Client: A glutamate sits among exposed hydrophobic side chains on the strands of my target, the CRISPR-associated endonuclease Cas2 from Sphaerotilus. What does such a site ask of a minibinder?

The target sequence: MKPRLWTLSYDISTPRRLRRVAKLAELHGERVQKSLFLCMLAHDAVTALHQRLDDTMDPDDDRALLRPICRACRNATRTQGEGGHPERQEPFWII

The starting binder, 86 residues long: MPDAIVVFYRRGERIVASVRDKDGNTARAELSPLLSRIMRMAVENVKDGDMEEESLRNVLALVAHQKFPGFPLKNAEYDISALLAN

Predicted complex (target, then binder):
């Protein structure tokens, strides 16, 4: 399956883990804002990145969001149709 | 009507962003080799129907905000037509 564009954003509580997470992000993409990266990832790379982030982060103190930019995510918003405006459902990627 | 216009175009393997505001101030930034490759692949995803043009424009707006922090980009227009053309 071909690579898709993803965003990776994070909020990491300690300098050591922050540095480790930033290094992981830099292996896969380019920083475009503080704690926000653009990554072009194939399916296997997404899975591997997710696992490495989980191995590095503290689930009690840290948070990360790895979001695909895909037609399906956008199309859920666009298919609200006739009754009212759709609520955007954001996938929450628990890491 | 927009406070600034940002144009994205390709120069070889690199993508260039150019901005002009209402006062005629301009700037230009060349995206890094990695970011250029990422955006070229995203353009192909749009052409393949796997990503919407509006999504690509929104991502490139994030890049523009990073590259042109002194410009009034809150109400900017983003022209990506050159990237989508052959």
């Amino acid at each position: 399956m071909k690579p898709r564009l993803w965003t990776l954003s994070y909020d990491i509580s300690t300098p050591r883990r922050l540095r480790r997470v930033a290094k992981l992000a830099e292996l896969h993409g380019e920083r475009v804002q503080k704690s926000l990266f653009l990554c072009m990832l194939a399916h296997d790379a997404v899975t591997a990145l997710h696992q490495r982030l989980d191995d590095t982060m503290d689930p009690d103190d840290d948070r990360a969001l790895l979001r695909p930019i895909c037609r399906a995510c956008r199309n859920a918003t666009r298919t609200q149709g006739e009754g009212g405006h759709p609520e955007r459902q954001e996938p929450f990627w628990i890491i | 009507m927009p406070d600034a216009i940002v144009v994205f175009y390709r120069r070889g393997e690199r993508i260039v962003a150019s901005v002009r505001d209402k006062d005629g101030n301009t700037a230009r930034a060349e995206l890094s080799p990695l970011l250029s490759r990422i955006m070229r692949m995203a353009v192909e995803n749009v052409k393949d129907g796997d990503m919407e043009e509006e999504s690509l424009r929104n991502v490139l707006a994030l890049v523009a905000h990073q590259k042109f922090p002194g410009f009034p980009l809150k109400n900017a227009e983003y022209d990506i037509s050159a990237l989508l053309a052959n």

Consultant: That glutamate is the target's E30. The binder's first helix runs past it and over the target's L5 and M40, while a loop reaches the target's K2, R4, R71 and R74. Every structure and effect here is computed, from comparisons of predicted interfaces, and none is measured.

Client: What does Q66→F do? This glutamine in the binder's second helix rests against the target's V32.

Consultant: Predicted affinity falls. Phenylalanine still meets V32 but finds no new partner, so the contacts leave the drop unexplained. The starting design remains the current lead.

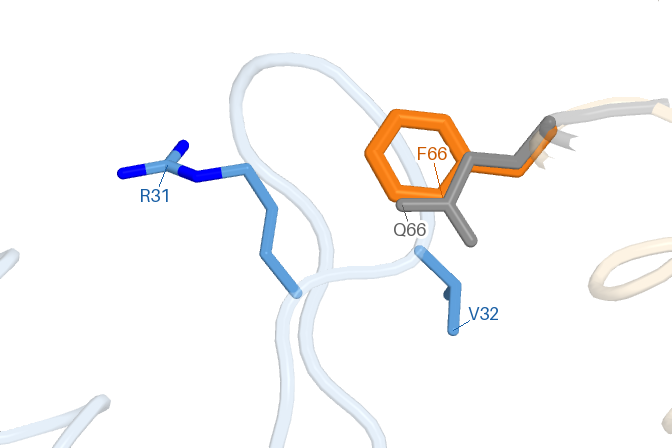
Q66→F beside the target's R31 and V32, with the old side chain gray, the new one orange and target residues blue. In every panel, a dashed line is a polar contact in that particular model; some don't hold up in repeat predictions, and the text doesn't count them.

Client: And V63→S, in the same helix? The valine only grazes the target's V32 and L38.

Consultant: It ranks far lower. Serine makes no lasting target contact, and although the binder's D50 gains a backbone hydrogen bond, its M39, N45 and E52 each lose a contact. The valine may support the helix packing that positions them.

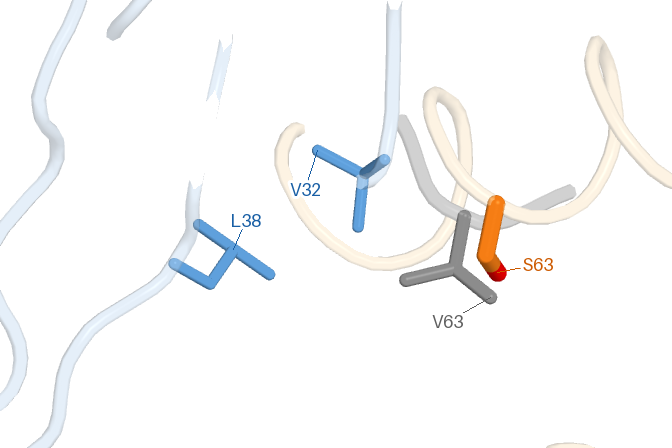
V63→S near the target's V32 and L38.

Client: In the first helix, the binder's L35 lies against the target's E30 and V32. What about L35→D?

Consultant: By the model, it is much less likely to bind, and no reliable pose emerges. Aspartate would strip hydrophobic cover from V32 and put a negative charge beside E30, both probably costly.

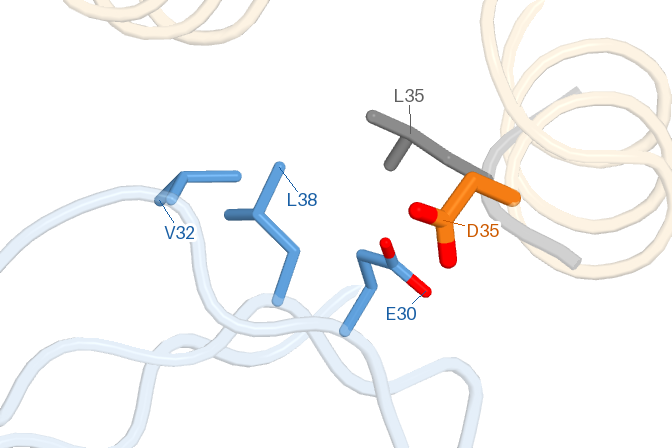
L35→D laid onto the earlier pose, with the target's E30, V32 and L38.

Client: Then L35→Y, over the same two target residues?

Consultant: Predicted affinity falls sharply, again without a dependable pose. With both aspartate and tyrosine faring badly, I infer that this spot needs a nonpolar side chain of about leucine's size.

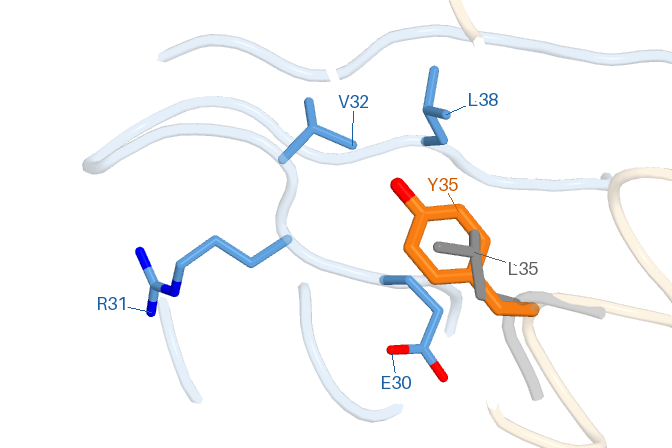
L35→Y with the target's E30, R31, V32 and L38.

Client: Next door, the binder's L34 also leans on the target's E30. How does L34→N fare?

Consultant: It is predicted to bind more tightly and becomes the current lead. Asparagine hydrogen-bonds to E30, which plausibly suits a carboxylate better than a greasy neighbor does. The binder's I38 also reaches the target's G29, and its D50 forms a backbone hydrogen bond with the target's R71, though its E52 stops packing there.

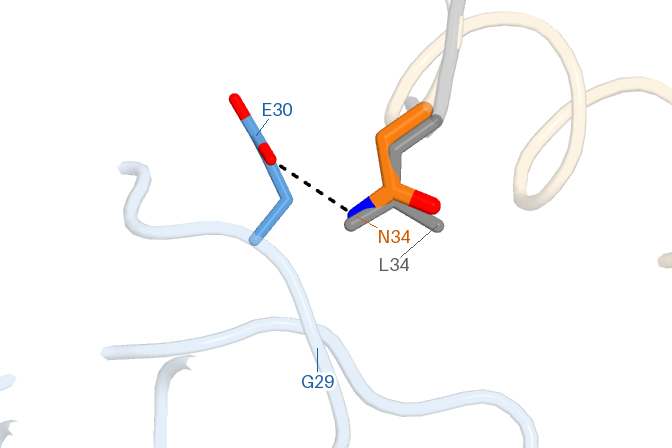
L34→N beside the target's G29 and E30.

Client: With N34 kept, what about N45→Q? The binder's asparagine hydrogen-bonds to the backbone of the target's P3.

Consultant: That ranks much lower. Glutamine keeps the bond, and the binder's E52 packs on the target's R71 again, but contacts with the target's G29 and P3 go, as does the salt bridge to its R4. Accommodating the extra methylene may shift the helix.

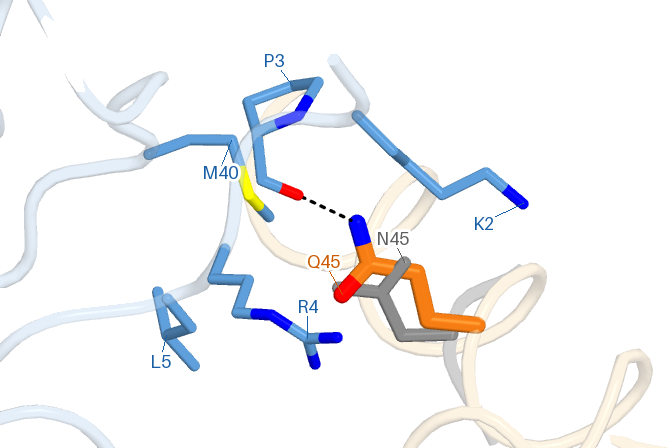
N45→Q with the target's K2, P3, R4, L5 and M40.

Client: The binder's A42 just brushes the target's L5 and M40. What happens with A42→V?

Consultant: The variant is predicted to bind far more weakly. Valine does pack against L5, but the binder's M39 and M51 both lose that leucine, and a backbone bond to the target's R71 disappears. Added bulk seems to prop the surfaces apart.

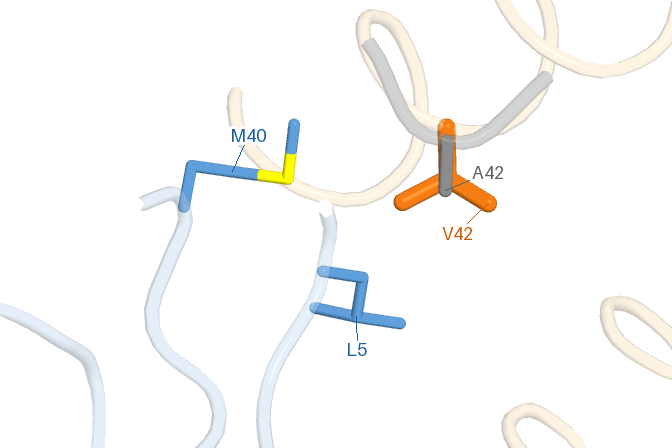
A42→V facing the target's L5 and M40.

Client: And E52→D? In the current lead, this loop glutamate forms a salt bridge with the target's R71.

Consultant: The ranking is about the same, so E52 stays. The shorter aspartate hardly reaches R71, suggesting that the bridge contributes little.

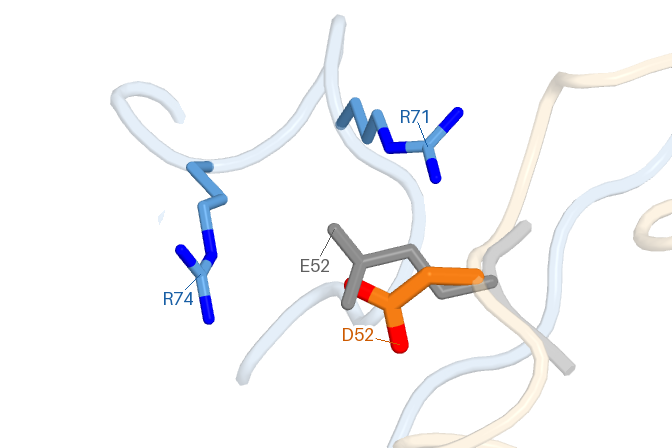
E52→D near the target's R71 and R74.

Client: What about M41→H, where the binder's methionine lies across the target's P3 and M40?

Consultant: Predicted affinity drops steeply. Histidine keeps M40 but loses P3. A rigid ring probably cannot drape over both as a flexible methionine does.

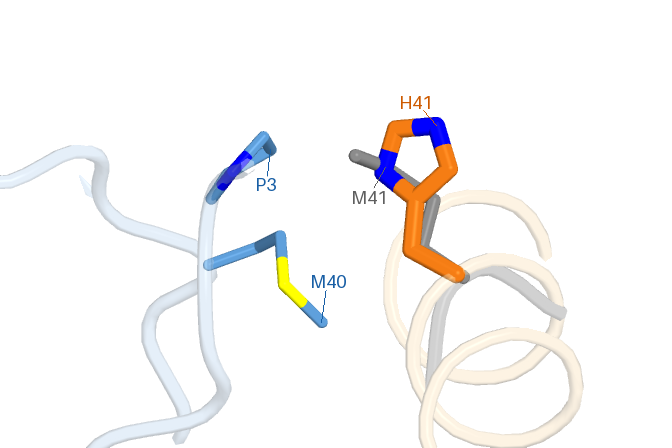
M41→H with the target's P3 and M40.

Client: The binder's N34 hydrogen-bonds to the target's E30. How does N34→H compare?

Consultant: It ranks lower than the current lead. Histidine keeps the bond and adds contact with the target's G29, while the binder's E52 packs on the target's R71. The contacts don't account for the loss, though the smaller amide may simply fit better.

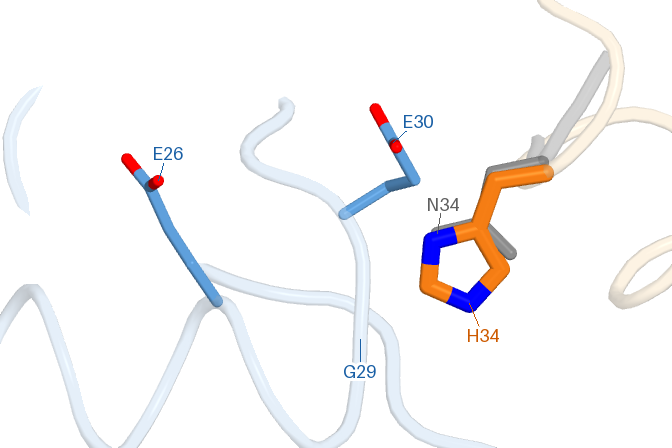
N34→H with the target's E26, G29 and E30.

Client: And I38→W? The binder's isoleucine sits against the target's G29 and M40.

Consultant: The model makes binding much less likely. Tryptophan keeps both partners and adds the target's E30, but the binder's L35 loses the target's V32, its M51 loses the target's L5, and its G49 loses a backbone bond to the target's R71. The large ring seems to disturb seating across the interface.

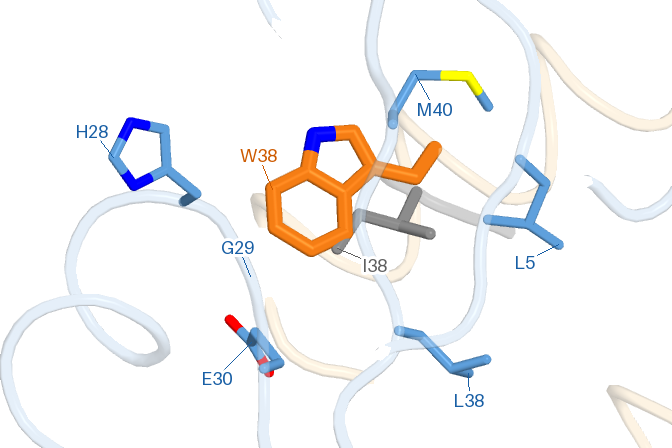
I38→W among the target's L5, G29, E30, L38 and M40.

Client: What does A42→Y do, where the binder's alanine lightly touches the target's L5 and M40?

Consultant: It ranks far lower, and the model cannot place it with confidence. If valine already crowds this gap, an aromatic ring presumably has no room.

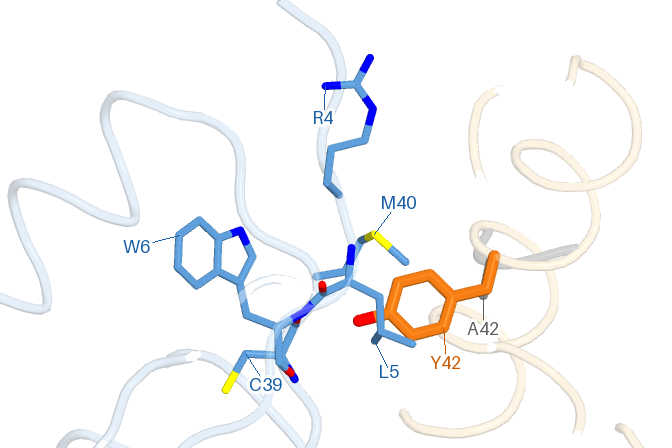
A42→Y laid onto the earlier pose, with the target's R4, L5, W6 and M40.

Client: In the loop, the binder's M51 packs against the target's L5 and I69. What about M51→E?

Consultant: That is predicted to bind more weakly. Glutamate keeps I69 but leaves L5. The binder gains hydrogen bonds to the target's K2 and R4, while losing the R4 salt bridge and its backbone bonds to the target's R71. A charge probably sits poorly on this hydrophobic patch and unsettles the loop.

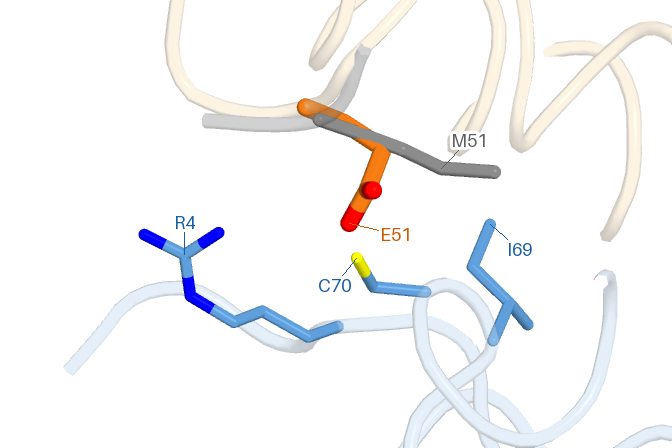
M51→E with the target's R4, I69 and C70, the old binder laid onto the new pose.

Client: And A42→I, replacing that slight contact with the target's L5 and M40?

Consultant: Predicted affinity falls a long way, with no trustworthy pose. Valine, tyrosine and isoleucine all point to a space that admits only a very small side chain.

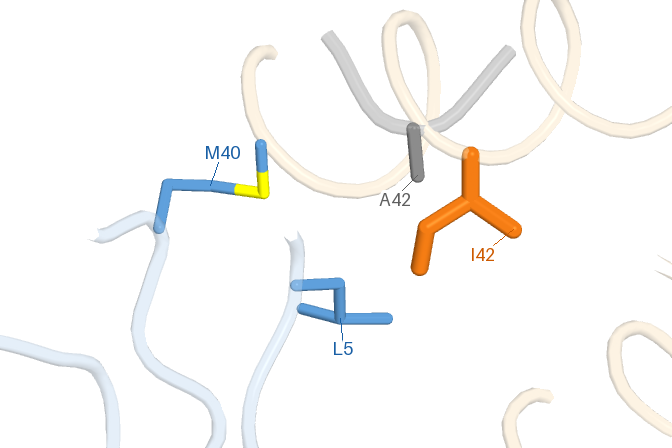
A42→I facing the target's L5 and M40.

Client: How does M41→F fare in place of the methionine covering the target's P3 and M40?

Consultant: Binding becomes far less likely, by the model. Phenylalanine keeps both and adds the target's R4, yet the binder's I38 and M39 lose their packing on the target. Histidine and phenylalanine differ in polarity, so ring shape is the likelier shared problem.

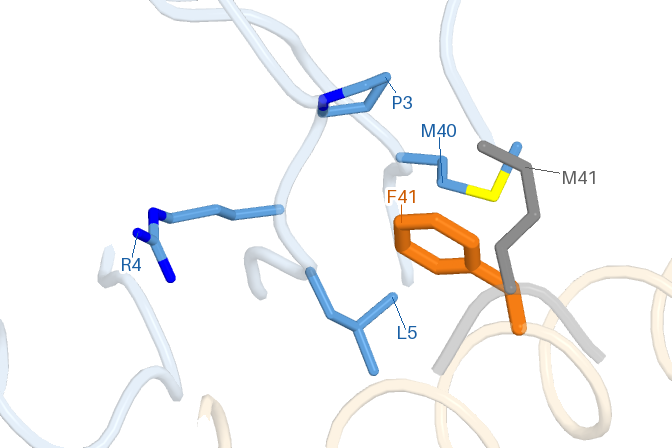
M41→F with the target's P3, R4, L5 and M40.

Client: What about E52→S, at the binder's salt bridge to the target's R71?

Consultant: Predicted affinity holds roughly steady, and the current lead stands. Serine scarcely touches R71, and the binder's G49 loses its backbone bond there. The negative charge appears dispensable.

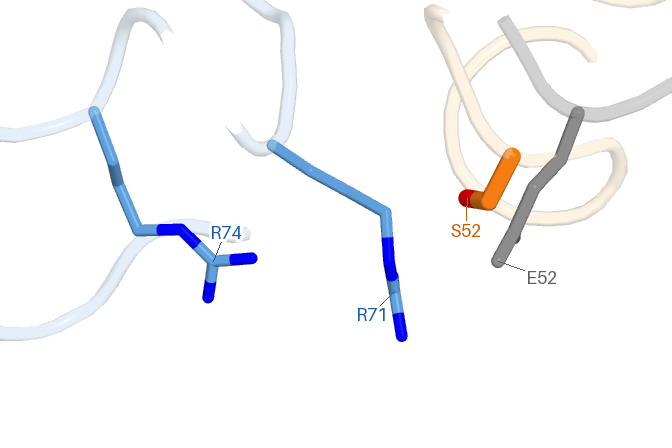
E52→S near the target's R71 and R74.

Client: And E52→R, which reverses the charge paired with the target's R71?

Consultant: It ranks about level, so it is not adopted. The new arginine packs against R71 despite their like charges. The position is probably exposed enough for water to soften both attraction and repulsion.

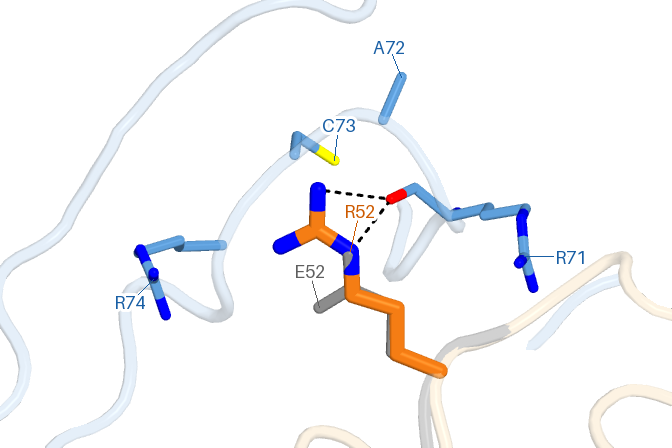
E52→R with the target's R71, A72, C73 and R74, the old binder laid onto the new pose.

Client: In the second helix, the binder's S55 makes only glancing contact with the target's I69. What does S55→D do?

Consultant: Predicted affinity rises, and this becomes the current lead. Aspartate packs against the target's I69 and R74 and forms a salt bridge with R74. The binder also gains contacts with the target's L38, K2 and R71, while losing its bridge to the target's R4. A short acid held on a helix may be well placed to pair with R74.

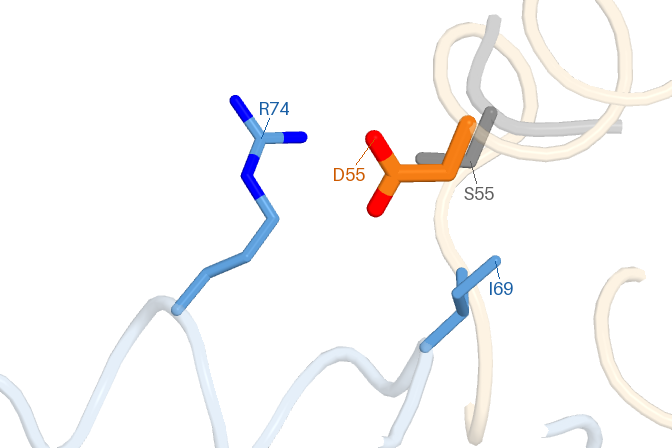
S55→D with the target's I69 and R74.

Client: With D55 in place, what about E52→S? The binder's glutamate now packs against the target's R71 and R74 and bridges to R71.

Consultant: The ranking is essentially unchanged, and E52 stays. Serine keeps only a faint touch on R71, so those contacts again seem to matter little.

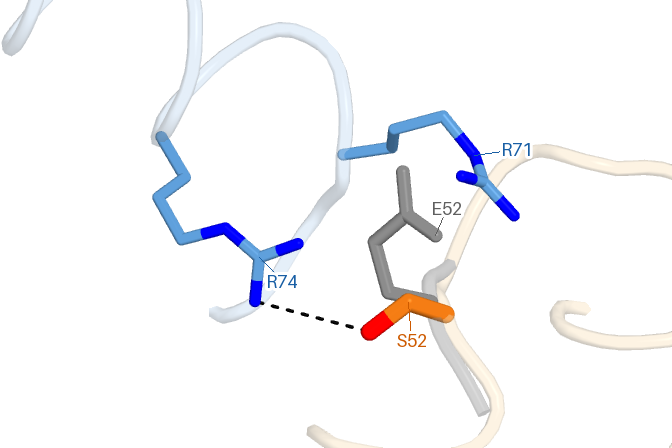
E52→S in the D55 background, near the target's R71 and R74.

Client: Which design comes out best?

Consultant: The one carrying L34→N/S55→D. It ranks far higher than the start and has a confidently predicted interface, though whether it really binds is unknown.

Its sequence: MPDAIVVFYRRGERIVASVRDKDGNTARAELSPNLSRIMRMAVENVKDGDMEEEDLRNVLALVAHQKFPGFPLKNAEYDISALLAN

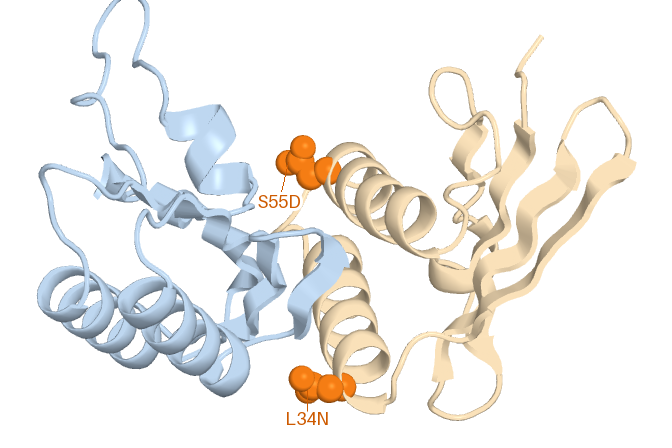
The final complex, with the target pale blue, the binder pale orange and the side chains that differ from the start as orange spheres.

Client: So what does this target want from a binder?

Consultant: The predictions favor a closely fitted hydrophobic center. On the binder, that means leucine at 35 over the target's V32, isoleucine at 38 and flexible methionine at 41 against the target's M40, and methionine at 51 on the target's L5 and I69. Alanine at 42 and valine at 63 matter despite making little contact.

Around that center, they favor short polar side chains: asparagine at 34 for the target's E30, asparagine at 45 for the backbone of the target's P3, and aspartate at 55 for the target's R74. Binder position 52 tolerates acidic, neutral and basic residues.

They disfavor anything bulkier at binder position 42, rings at 34, 35, 38, 41 and 66, acids at 35 and 51, serine at 63 and a longer amide at 45. Above all, avoid adding a local contact at the cost of the packing around it.